Fitting a helical minibinder to a Campylobacter YopX domain protein

This site posed a problem of mixed chemistry. Aromatic and aliphatic side chains lay among charged and polar ones, so a binder had to cover greasy surface without stranding polar groups away from water. The target was a YopX protein domain-containing protein from Campylobacter, and the binder was an 87-residue helical miniprotein. All structures and outcomes here are computed predictions, plausible but untested by experiment.

Target sequence: MKLSDFDFRVWDGKKYINNIKGGVYIHKINDHIKCLNRNQDCYDYEFELDDLDNSNLEIELFTGLYDKNGKKIYEGDIVSYITFQGTTLFYFVTINKDINIFEIFRIANLEKFELYNRTENDRFSLYLFSKINDMKDIEVIGNIHNKAELLEVKEQK

Starting binder: SGLAELLALKFREASKDPEKFKTFKEVLKDLKKEVGLEGVREIFREYLNEEVIEKIIENVDDPVLREEIKQRVLEIYKELGIDISLN

Predicted starting complex, target first:
Amino acid sequence: MKLSDFDFRVWDGKKYINNIKGGVYIHKINDHIKCLNRNQDCYDYEFELDDLDNSNLEIELFTGLYDKNGKKIYEGDIVSYITFQGTTLFYFVTINKDINIFEIFRIANLEKFELYNRTENDRFSLYLFSKINDMKDIEVIGNIHNKAELLEVKEQK
Amino acid sequence: SGLAELLALKFREASKDPEKFKTFKEVLKDLKKEVGLEGVREIFREYLNEEVIEKIIENVDDPVLREEIKQRVLEIYKELGIDISLN
């Protein structure tokens, strides 16, 4: 993977913090990873990094795919697909943690964020999705955290 | 399933357009690599079976286009090793 193909965003439990003042720095030393922020109270010729509270940070990976507007598609995104018949379908992008593969789910009700029956048959690889579709018909419309109150997945009994 | 729904939509589109049909055949090649030939056959048996295909053809008014669709369906079924009977 080239560095230009790598990207991510960070959720702190309340907001995405990649655009915060001072930025987000990933500090990897040995097997330890921390998120840091540039100190805003030092002089411009000084470079100091402060620890962020890492206990609630979630990283969402760039999938390597772009929507029709050139917007990056991340883990946790909600995308729309306009069929050749003019209907609109909605999908949820996630990662299968067992095999480290991006997956995609069909959304049955966008406003309530209800997925089609949550079985293995209702999800498939994002790679296959990108091969089946011309990405010209795909648009990022939101993500799991901007729709948190609508993301309740009702368990089937 | 979402995969089967998407494949059915793409197949309906591709069956009516020679250029898109060529692209769809490449999609099936990639699908075989991911789910295996029997996995593809199962998707067709459940979601793109004879009953579904006949309804797709019945909804096409142009008899020339209907025959072209039948030939494309027969080609795909032959490649998958699945029997189909179309009238």
């Amino acid at each position: 993977m080239k560095l230009s193909d790598f990207d991510f965003r960070v959720w702190d439990g309340k907001k995405y913090i990649n655009n915060i003042k001072g930025g987000v720095y990933i500090h990897k030393i040995n097997d330890h990873i921390k998120c840091l922020n540039r100190n805003q109270d030092c002089y411009d010729y000084e470079f100091e990094l402060d620890d962020l509270d890492n206990s609630n940070l979630e990283i969402e990976l760039f999938t390597g795919l772009y929507d029709k507007n050139g917007k990056k598609i991340y883990e946790g995104d909600i995308v729309s697909y306009i069929t050749f018949q003019g209907t609109t379908l909605f999908y949820f992008v996630t990662i299968n943690k067992d095999i480290n593969i991006f997956e995609i789910f069909r959304i049955a009700n966008l406003e309530k964020f209800e997925l089609y029956n949550r079985t293995e048959n209702d999800r498939f690889s994002l790679y296959l999705f990108s091969k089946i579709n011309d990405m010209k018909d795909i648009e990022v419309i939101g993500n799991i955290h901007n729709k948190a109150e609508l993301l309740e997945v009702k368990e089937q009994k | 399933s979402g995969l089967a729904e998407l494949l059915a939509l793409k197949f309906r589109e591709a069956s009516k357009d020679p250029e898109k049909f060529k692209t769809f055949k490449e999609v099936l090649k990639d699908l075989k690599k991911e789910v295996g030939l029997e996995g593809v056959r199962e998707i067709f048996r459940e979601y793109l079976n004879e009953e579904v295909i006949e309804k797709i053809i019945e909804n096409v008014d142009d008899p020339v286009l209907r025959e072209e669709i039948k030939q494309r369906v027969l080609e795909i079924y032959k490649e998958l090793g699945i029997d189909i009977s179309l009238n």

At the start, the binder met the target mainly through helices 1 and 2. Each variant was made from, and compared with, the best design so far, called the working design. Mutations are always in the binder, and target residues are identified as such.

1. L7→F made predicted affinity much lower. In helix 1, L7 had rested against target I132, and with phenylalanine there the binder could not be placed reliably. Both side chains are hydrophobic, so the larger, rigid ring was probably a poor fit for the space.

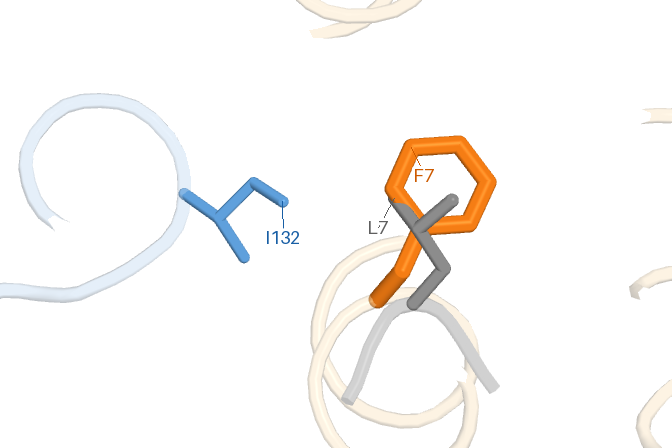
L7→F beside target I132, with the old side chain in gray, the new one in orange and target residues in blue. In every panel, a dashed line is a polar contact in that particular model; the text counts only contacts that most of the models share.

2. L3→I with L31→I gave far lower predicted affinity. L3 in helix 1 had touched target F124 and L128, and L31 in helix 2 had shared that same target leucine. No dependable complex emerged. Isoleucine branches closer to the backbone than leucine, which may have disturbed this cluster, but the two mutations could not be judged separately.

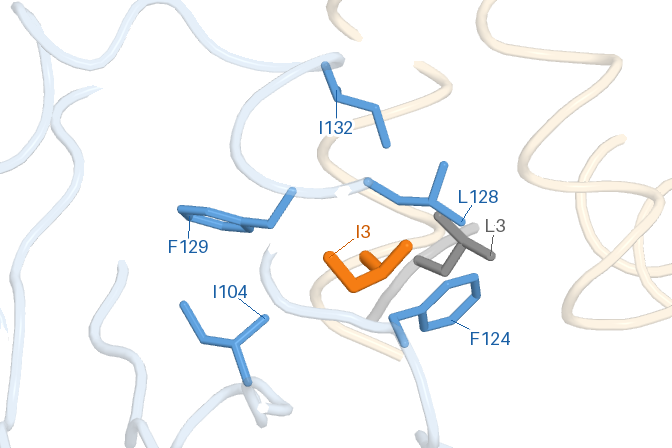
L3→I with target F124, L128, F129 and I132.

3. Pairing L3→I with L9→K also left predicted affinity much lower. L9, further along helix 1, had packed against target T83, and lysine put a charge at that position. The binding geometry became uncertain. L3→I was now common to two poor variants, though either partner mutation could have done harm too.

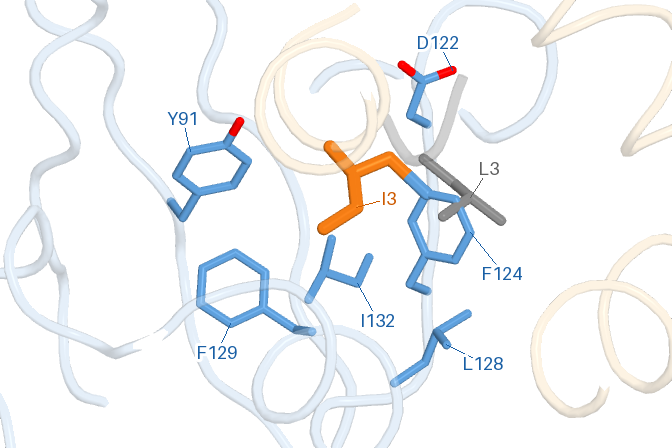
L3→I with target Y91, F124, L128 and I132.

4. With L9→A alone, predicted affinity fell sharply. No convincing bound arrangement remained. Alanine suits a helix well, so the likelier explanation was that its methyl group could not replace leucine's packing against target T83.

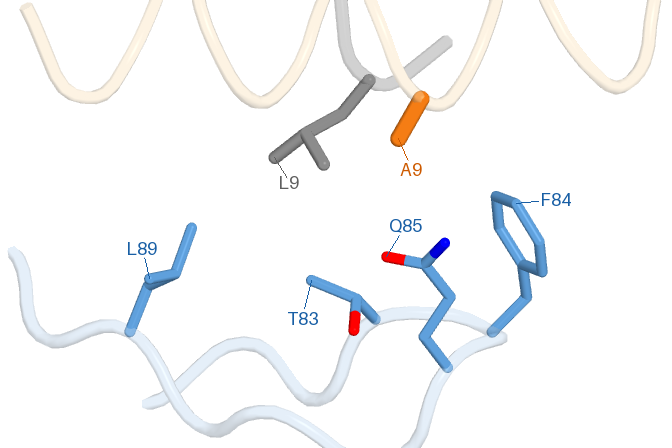
L9→A near target T83, F84, Q85 and L89.

5. The variant carrying S1→V and L6→F had much lower predicted affinity. The terminal S1 had hydrogen-bonded to the backbone of target N121, while L6 in helix 1 had nestled among target Y81, F124, F129 and I132. A ring may have crowded that hydrophobic pocket, but valine also removed a hydroxyl, and there was no trustworthy structure to distinguish the effects.

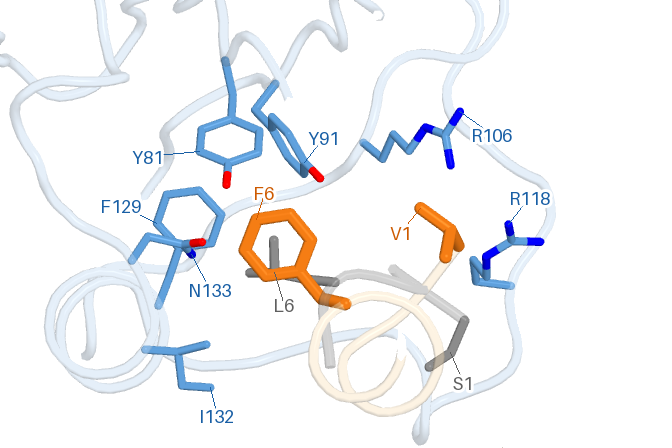
L6→F and S1→V with target Y81, Y91, F129 and I132.

6. S1→R plus D30→T left predicted affinity about the same. R1 hydrogen-bonded to target N121 backbone to backbone, which requires no particular side chain. In helix 2, T30 packed against target K131, which D30 had only grazed. Binder E5 added packing on target R106, but L7 lost target I132 and E34 lost its hydrogen bond to target S125. Gains and losses may have cancelled, and the start remained the working design.

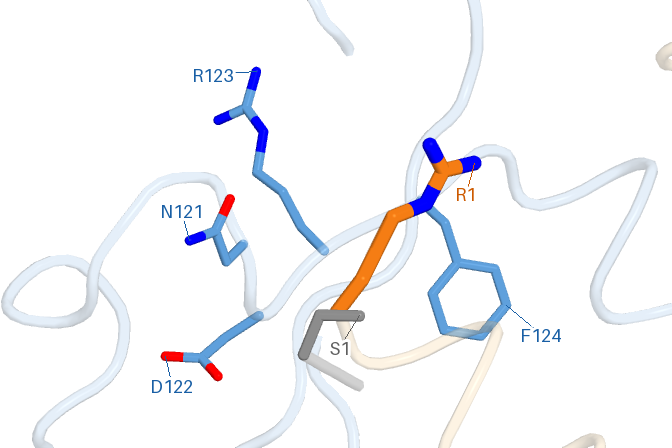
S1→R beside target N121, D122, R123 and F124.

7. L3→G on its own lowered predicted affinity greatly. Glycine removed the side chain that had covered target F124 and L128, and the binder had no well-defined placement. Lost hydrophobic packing was a likely cause, perhaps compounded by glycine loosening the start of helix 1.

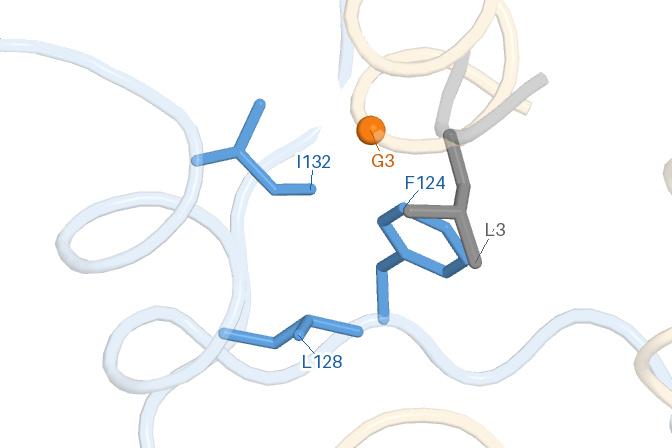
L3→G with target F124, L128 and I132.

8. After K10→Q and E13→Q, predicted affinity was far lower. In helix 1, K10 had lain against target I132 and N133, and E13 against target F84, a reminder that charged residues can also pack through their methylene groups. The variant's position on the target was unresolved. Neither original residue had formed a salt bridge to the target, so the contacts did not readily explain so large a loss.

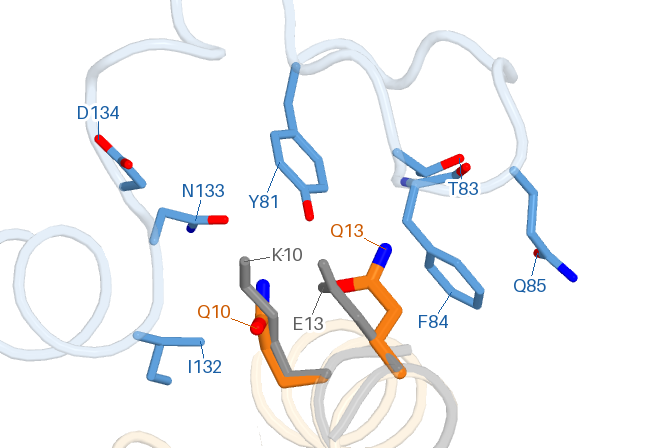
K10→Q and E13→Q laid onto the earlier design's pose, with target F84, I132 and N133.

9. Combining S1→Q and L3→K produced much lower predicted affinity. The model found no secure way to seat the binder. Since position 1 had accepted arginine in variant 6, suspicion fell mainly on the lysine, which put a charge where leucine had met target F124 and L128, although it was not tested alone.

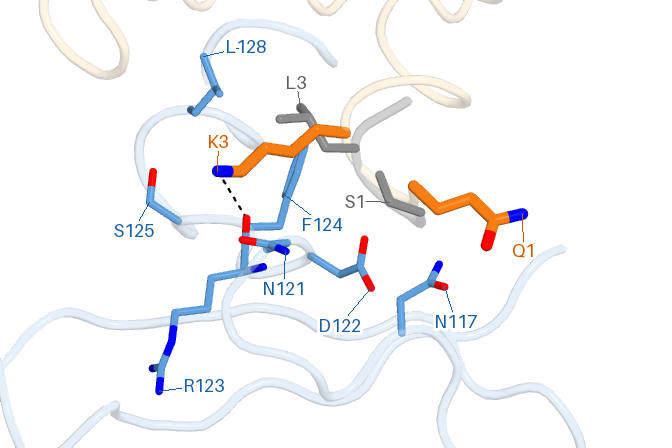
L3→K and S1→Q with target N121, F124 and L128.

10. L6→I together with L74→R sent predicted affinity far lower, and the working design was still the start. L6 had occupied the target's aromatic-rich pocket, whereas L74 in helix 5 had made no consistent target contact. Without a reliable complex, two readings stayed open: isoleucine was the wrong shape for the pocket, or arginine disturbed the binder's own fold.

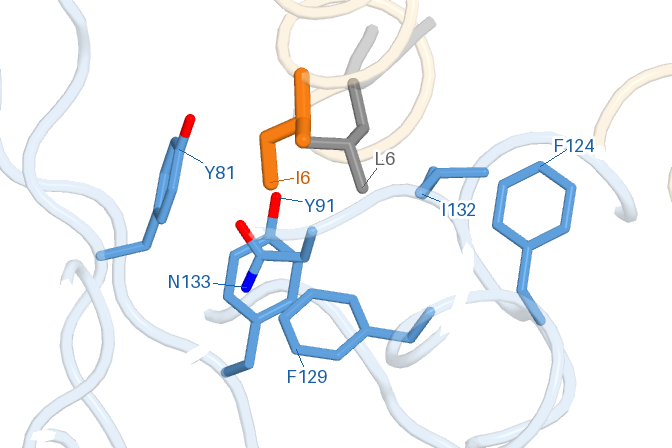
L6→I among target Y81, F124, F129 and I132.

11. L31→I together with I56→F gave higher predicted affinity, and both entered the working design. Position 31 shifted its packing from target L128 to target I132. In helix 4, F56 reached target F84, where I56 had made no lasting contact with the target. This aromatic pairing plausibly helped outweigh the loss of L7's contact with target I132 and E34's hydrogen bond to target S125, but neither mutation could take sole credit.

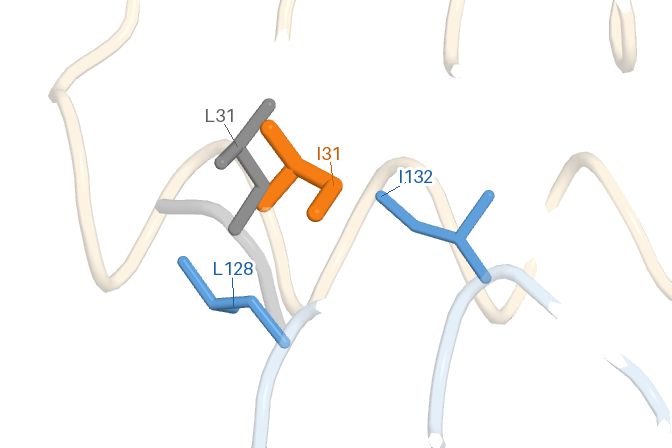
L31→I with target L128 and I132.

12. For L9→R, predicted affinity was much lower. Replacing the leucine that met target T83 again left no credible binding mode. Taken with the alanine result, this suggested that length alone was insufficient and that the position preferred a medium-sized nonpolar side chain.

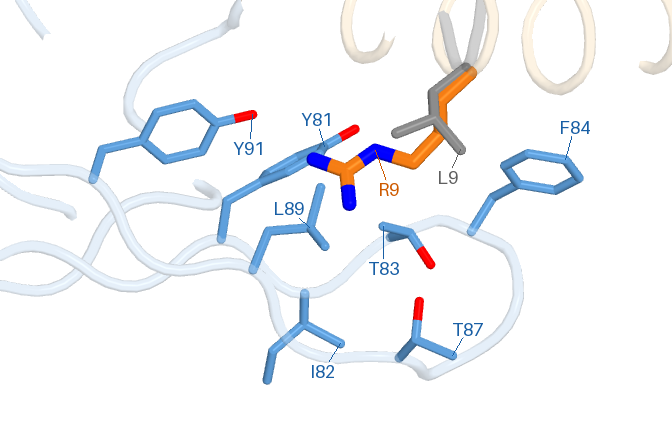
L9→R laid onto the earlier design's pose, near target Y81, T83, F84 and L89.

13. L9→D and V27→I lowered predicted affinity. D9 kept contact with target T83, packed against target Y81 and F84, and hydrogen-bonded to that tyrosine and to the phenylalanine's backbone. In helix 2, I27 retained target I132 and added target K131. Elsewhere, G2's backbone bonded to target Y91 and K16 reached target F84, but R12 and F56 both lost that ring. The new bonds may not have repaid the lost packing and the cost of stripping water from a carboxylate.

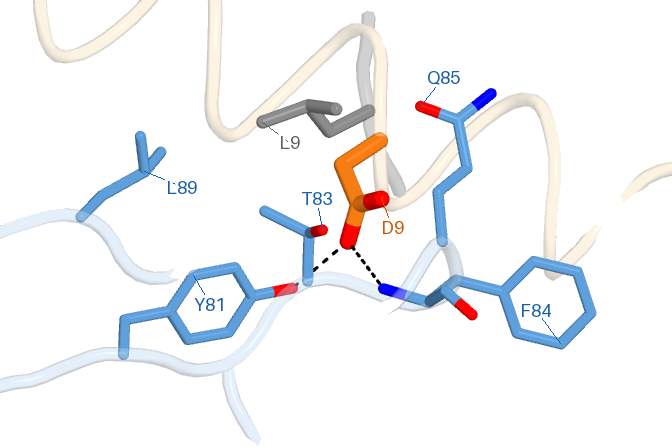
L9→D with target Y81, T83 and F84.

14. The single mutation E13→Y resulted in far lower predicted affinity. E13 had leaned on target F84, and although tyrosine could in principle stack there, the variant could not be docked with any certainty. The ring may have been too bulky, or glutamate's charge may have supported the binder's helix, an idea that would also fit variant 8.

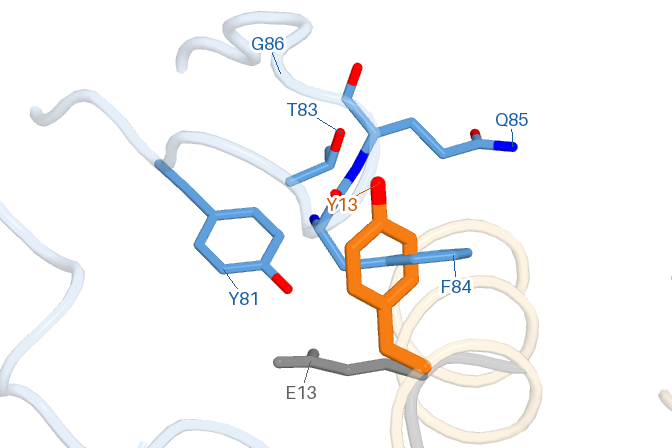
E13→Y laid onto the earlier design's pose, near target T83, F84 and Q85.

15. With R12→L and T23→K, predicted affinity was higher, and both were carried forward. L12 in helix 1 kept arginine's contact with target F84 while offering the ring a wholly nonpolar partner. In helix 2, K23 just brushed target K131 and D134, whereas T23 had had no regular contact. Better hydrophobic matching or attraction to the aspartate could have contributed, and the pair did not separate them.

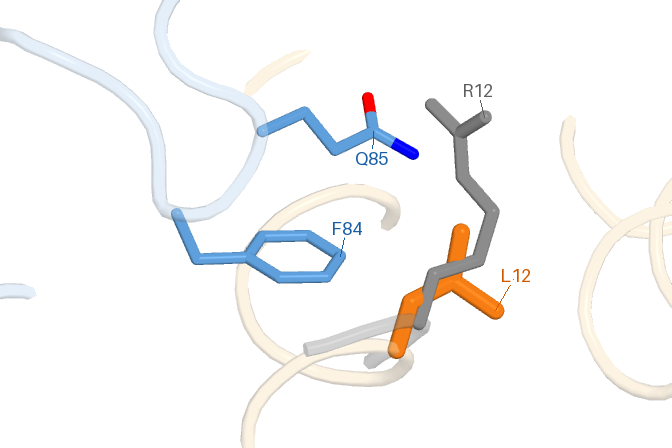
R12→L beside target F84 and Q85.

16. I31→V raised predicted affinity and joined the working design. The smaller side chain gave up target I132 but stayed against target L128, both of which I31 had touched by this stage. One turn along helix 2, E34 gained hydrogen bonds to the side chain and backbone of target S125. Trimming one carbon probably let the helix settle into a better position for those bonds.

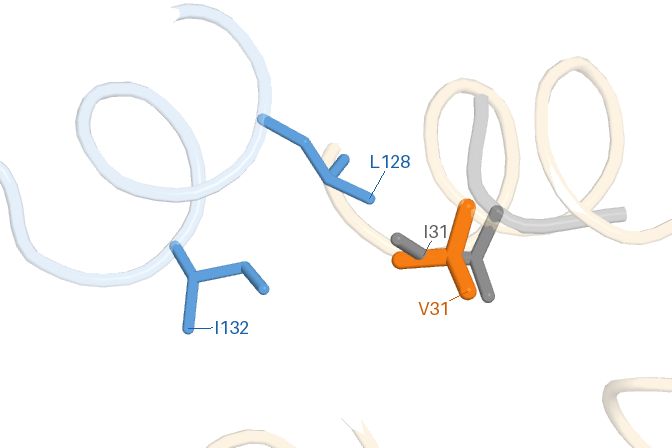
I31→V with target L128 and I132.

17. L3→Q combined with L6→F brought much lower predicted affinity. Q3 left target L128, made new contacts nearby and hydrogen-bonded to the backbones of target I104 and F124. F6 kept most of leucine's neighbors but lost target F124. Binder D30 gained a salt bridge to target K131 and L7 regained target I132, yet L9 lost target T83, E34 lost its bond to the backbone of target S125, and E46 approached the like-charged target D122. The interface appeared to have shifted, trading well-matched packing for less useful contacts.

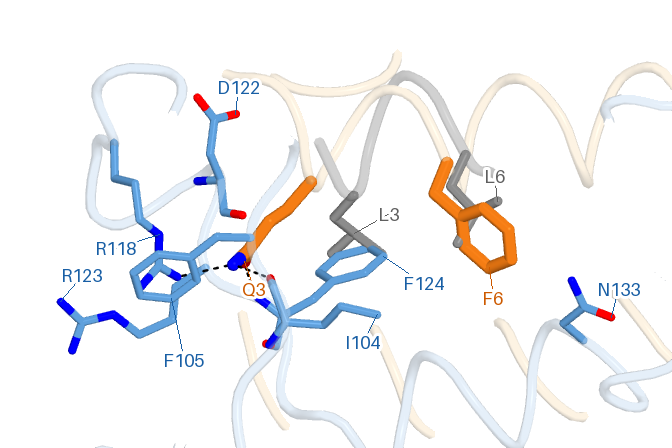
L6→F and L3→Q with target I104, F105, F124 and N133.

18. When L9→D was paired with D30→E, predicted affinity came out lower. D9 again hydrogen-bonded to target Y81 and the backbone of target F84, and the longer E30 bonded to target Y127. As in variant 13, G2 gained target Y91 and K16 met target F84, while position 12 lost that ring. The repeated pattern pointed toward aspartate, whose hydrogen bonds may have only partly replaced leucine's packing, though it was never tested alone.

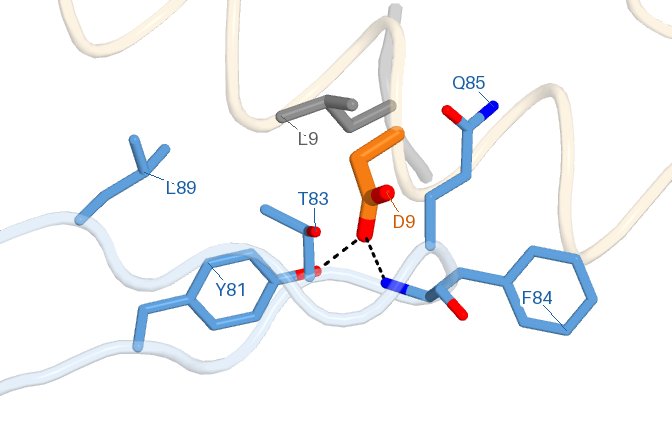
L9→D near target Y81, T83, F84 and Q85.

The best design was variant 16, with much higher predicted affinity than the start and a confidently modelled interface. Relative to the start it carried R12→L, T23→K, L31→V and I56→F. In its complex, K23 formed a salt bridge with target D134, and S1 lay against target D122.

Final binder: SGLAELLALKFLEASKDPEKFKKFKEVLKDVKKEVGLEGVREIFREYLNEEVIEKFIENVDDPVLREEIKQRVLEIYKELGIDISLN

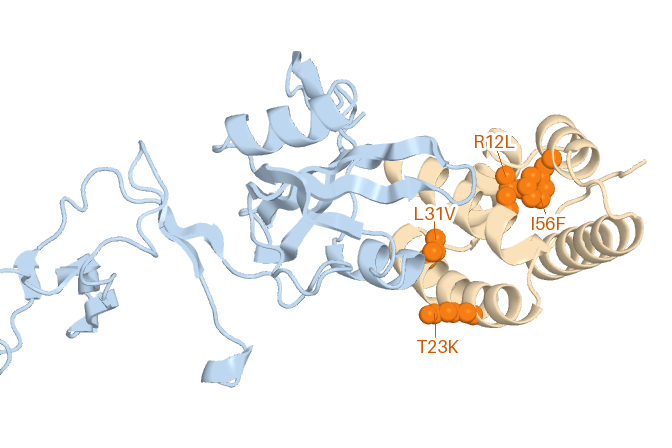
The whole final complex, with the target in pale blue, the binder in pale orange and side chains that differ from the start as orange spheres.

For this target, the predictions favored a leucine-rich face on helix 1: L3 against target F124 and L128, L6 among target Y81, F124, F129 and I132, and L9 against target T83. They also favored surrounding target F84 with L12, E13 and F56, although L12 and F56 each arrived with another mutation. On helix 2, the preferred design used compact valines at 27 and 31 against target I132 and L128, respectively. Charged residues completed the interface, with E5 paired to target R106, K23 to target D134, E34 bonded to target S125, and K10 resting on target I132.

The predictions argued against removing the side chain at binder position 3, shrinking or charging position 9, and placing aromatic rings at 7 or 13. Less directly, paired mutations disfavored branching near the backbone or polar groups at 3, isoleucine or phenylalanine at 6, and neutralizing 10 and 13 together. Extra hydrogen bonds accompanied higher predicted affinity when helix 1 kept its nonpolar contacts, and did not rescue variants that replaced its central leucines.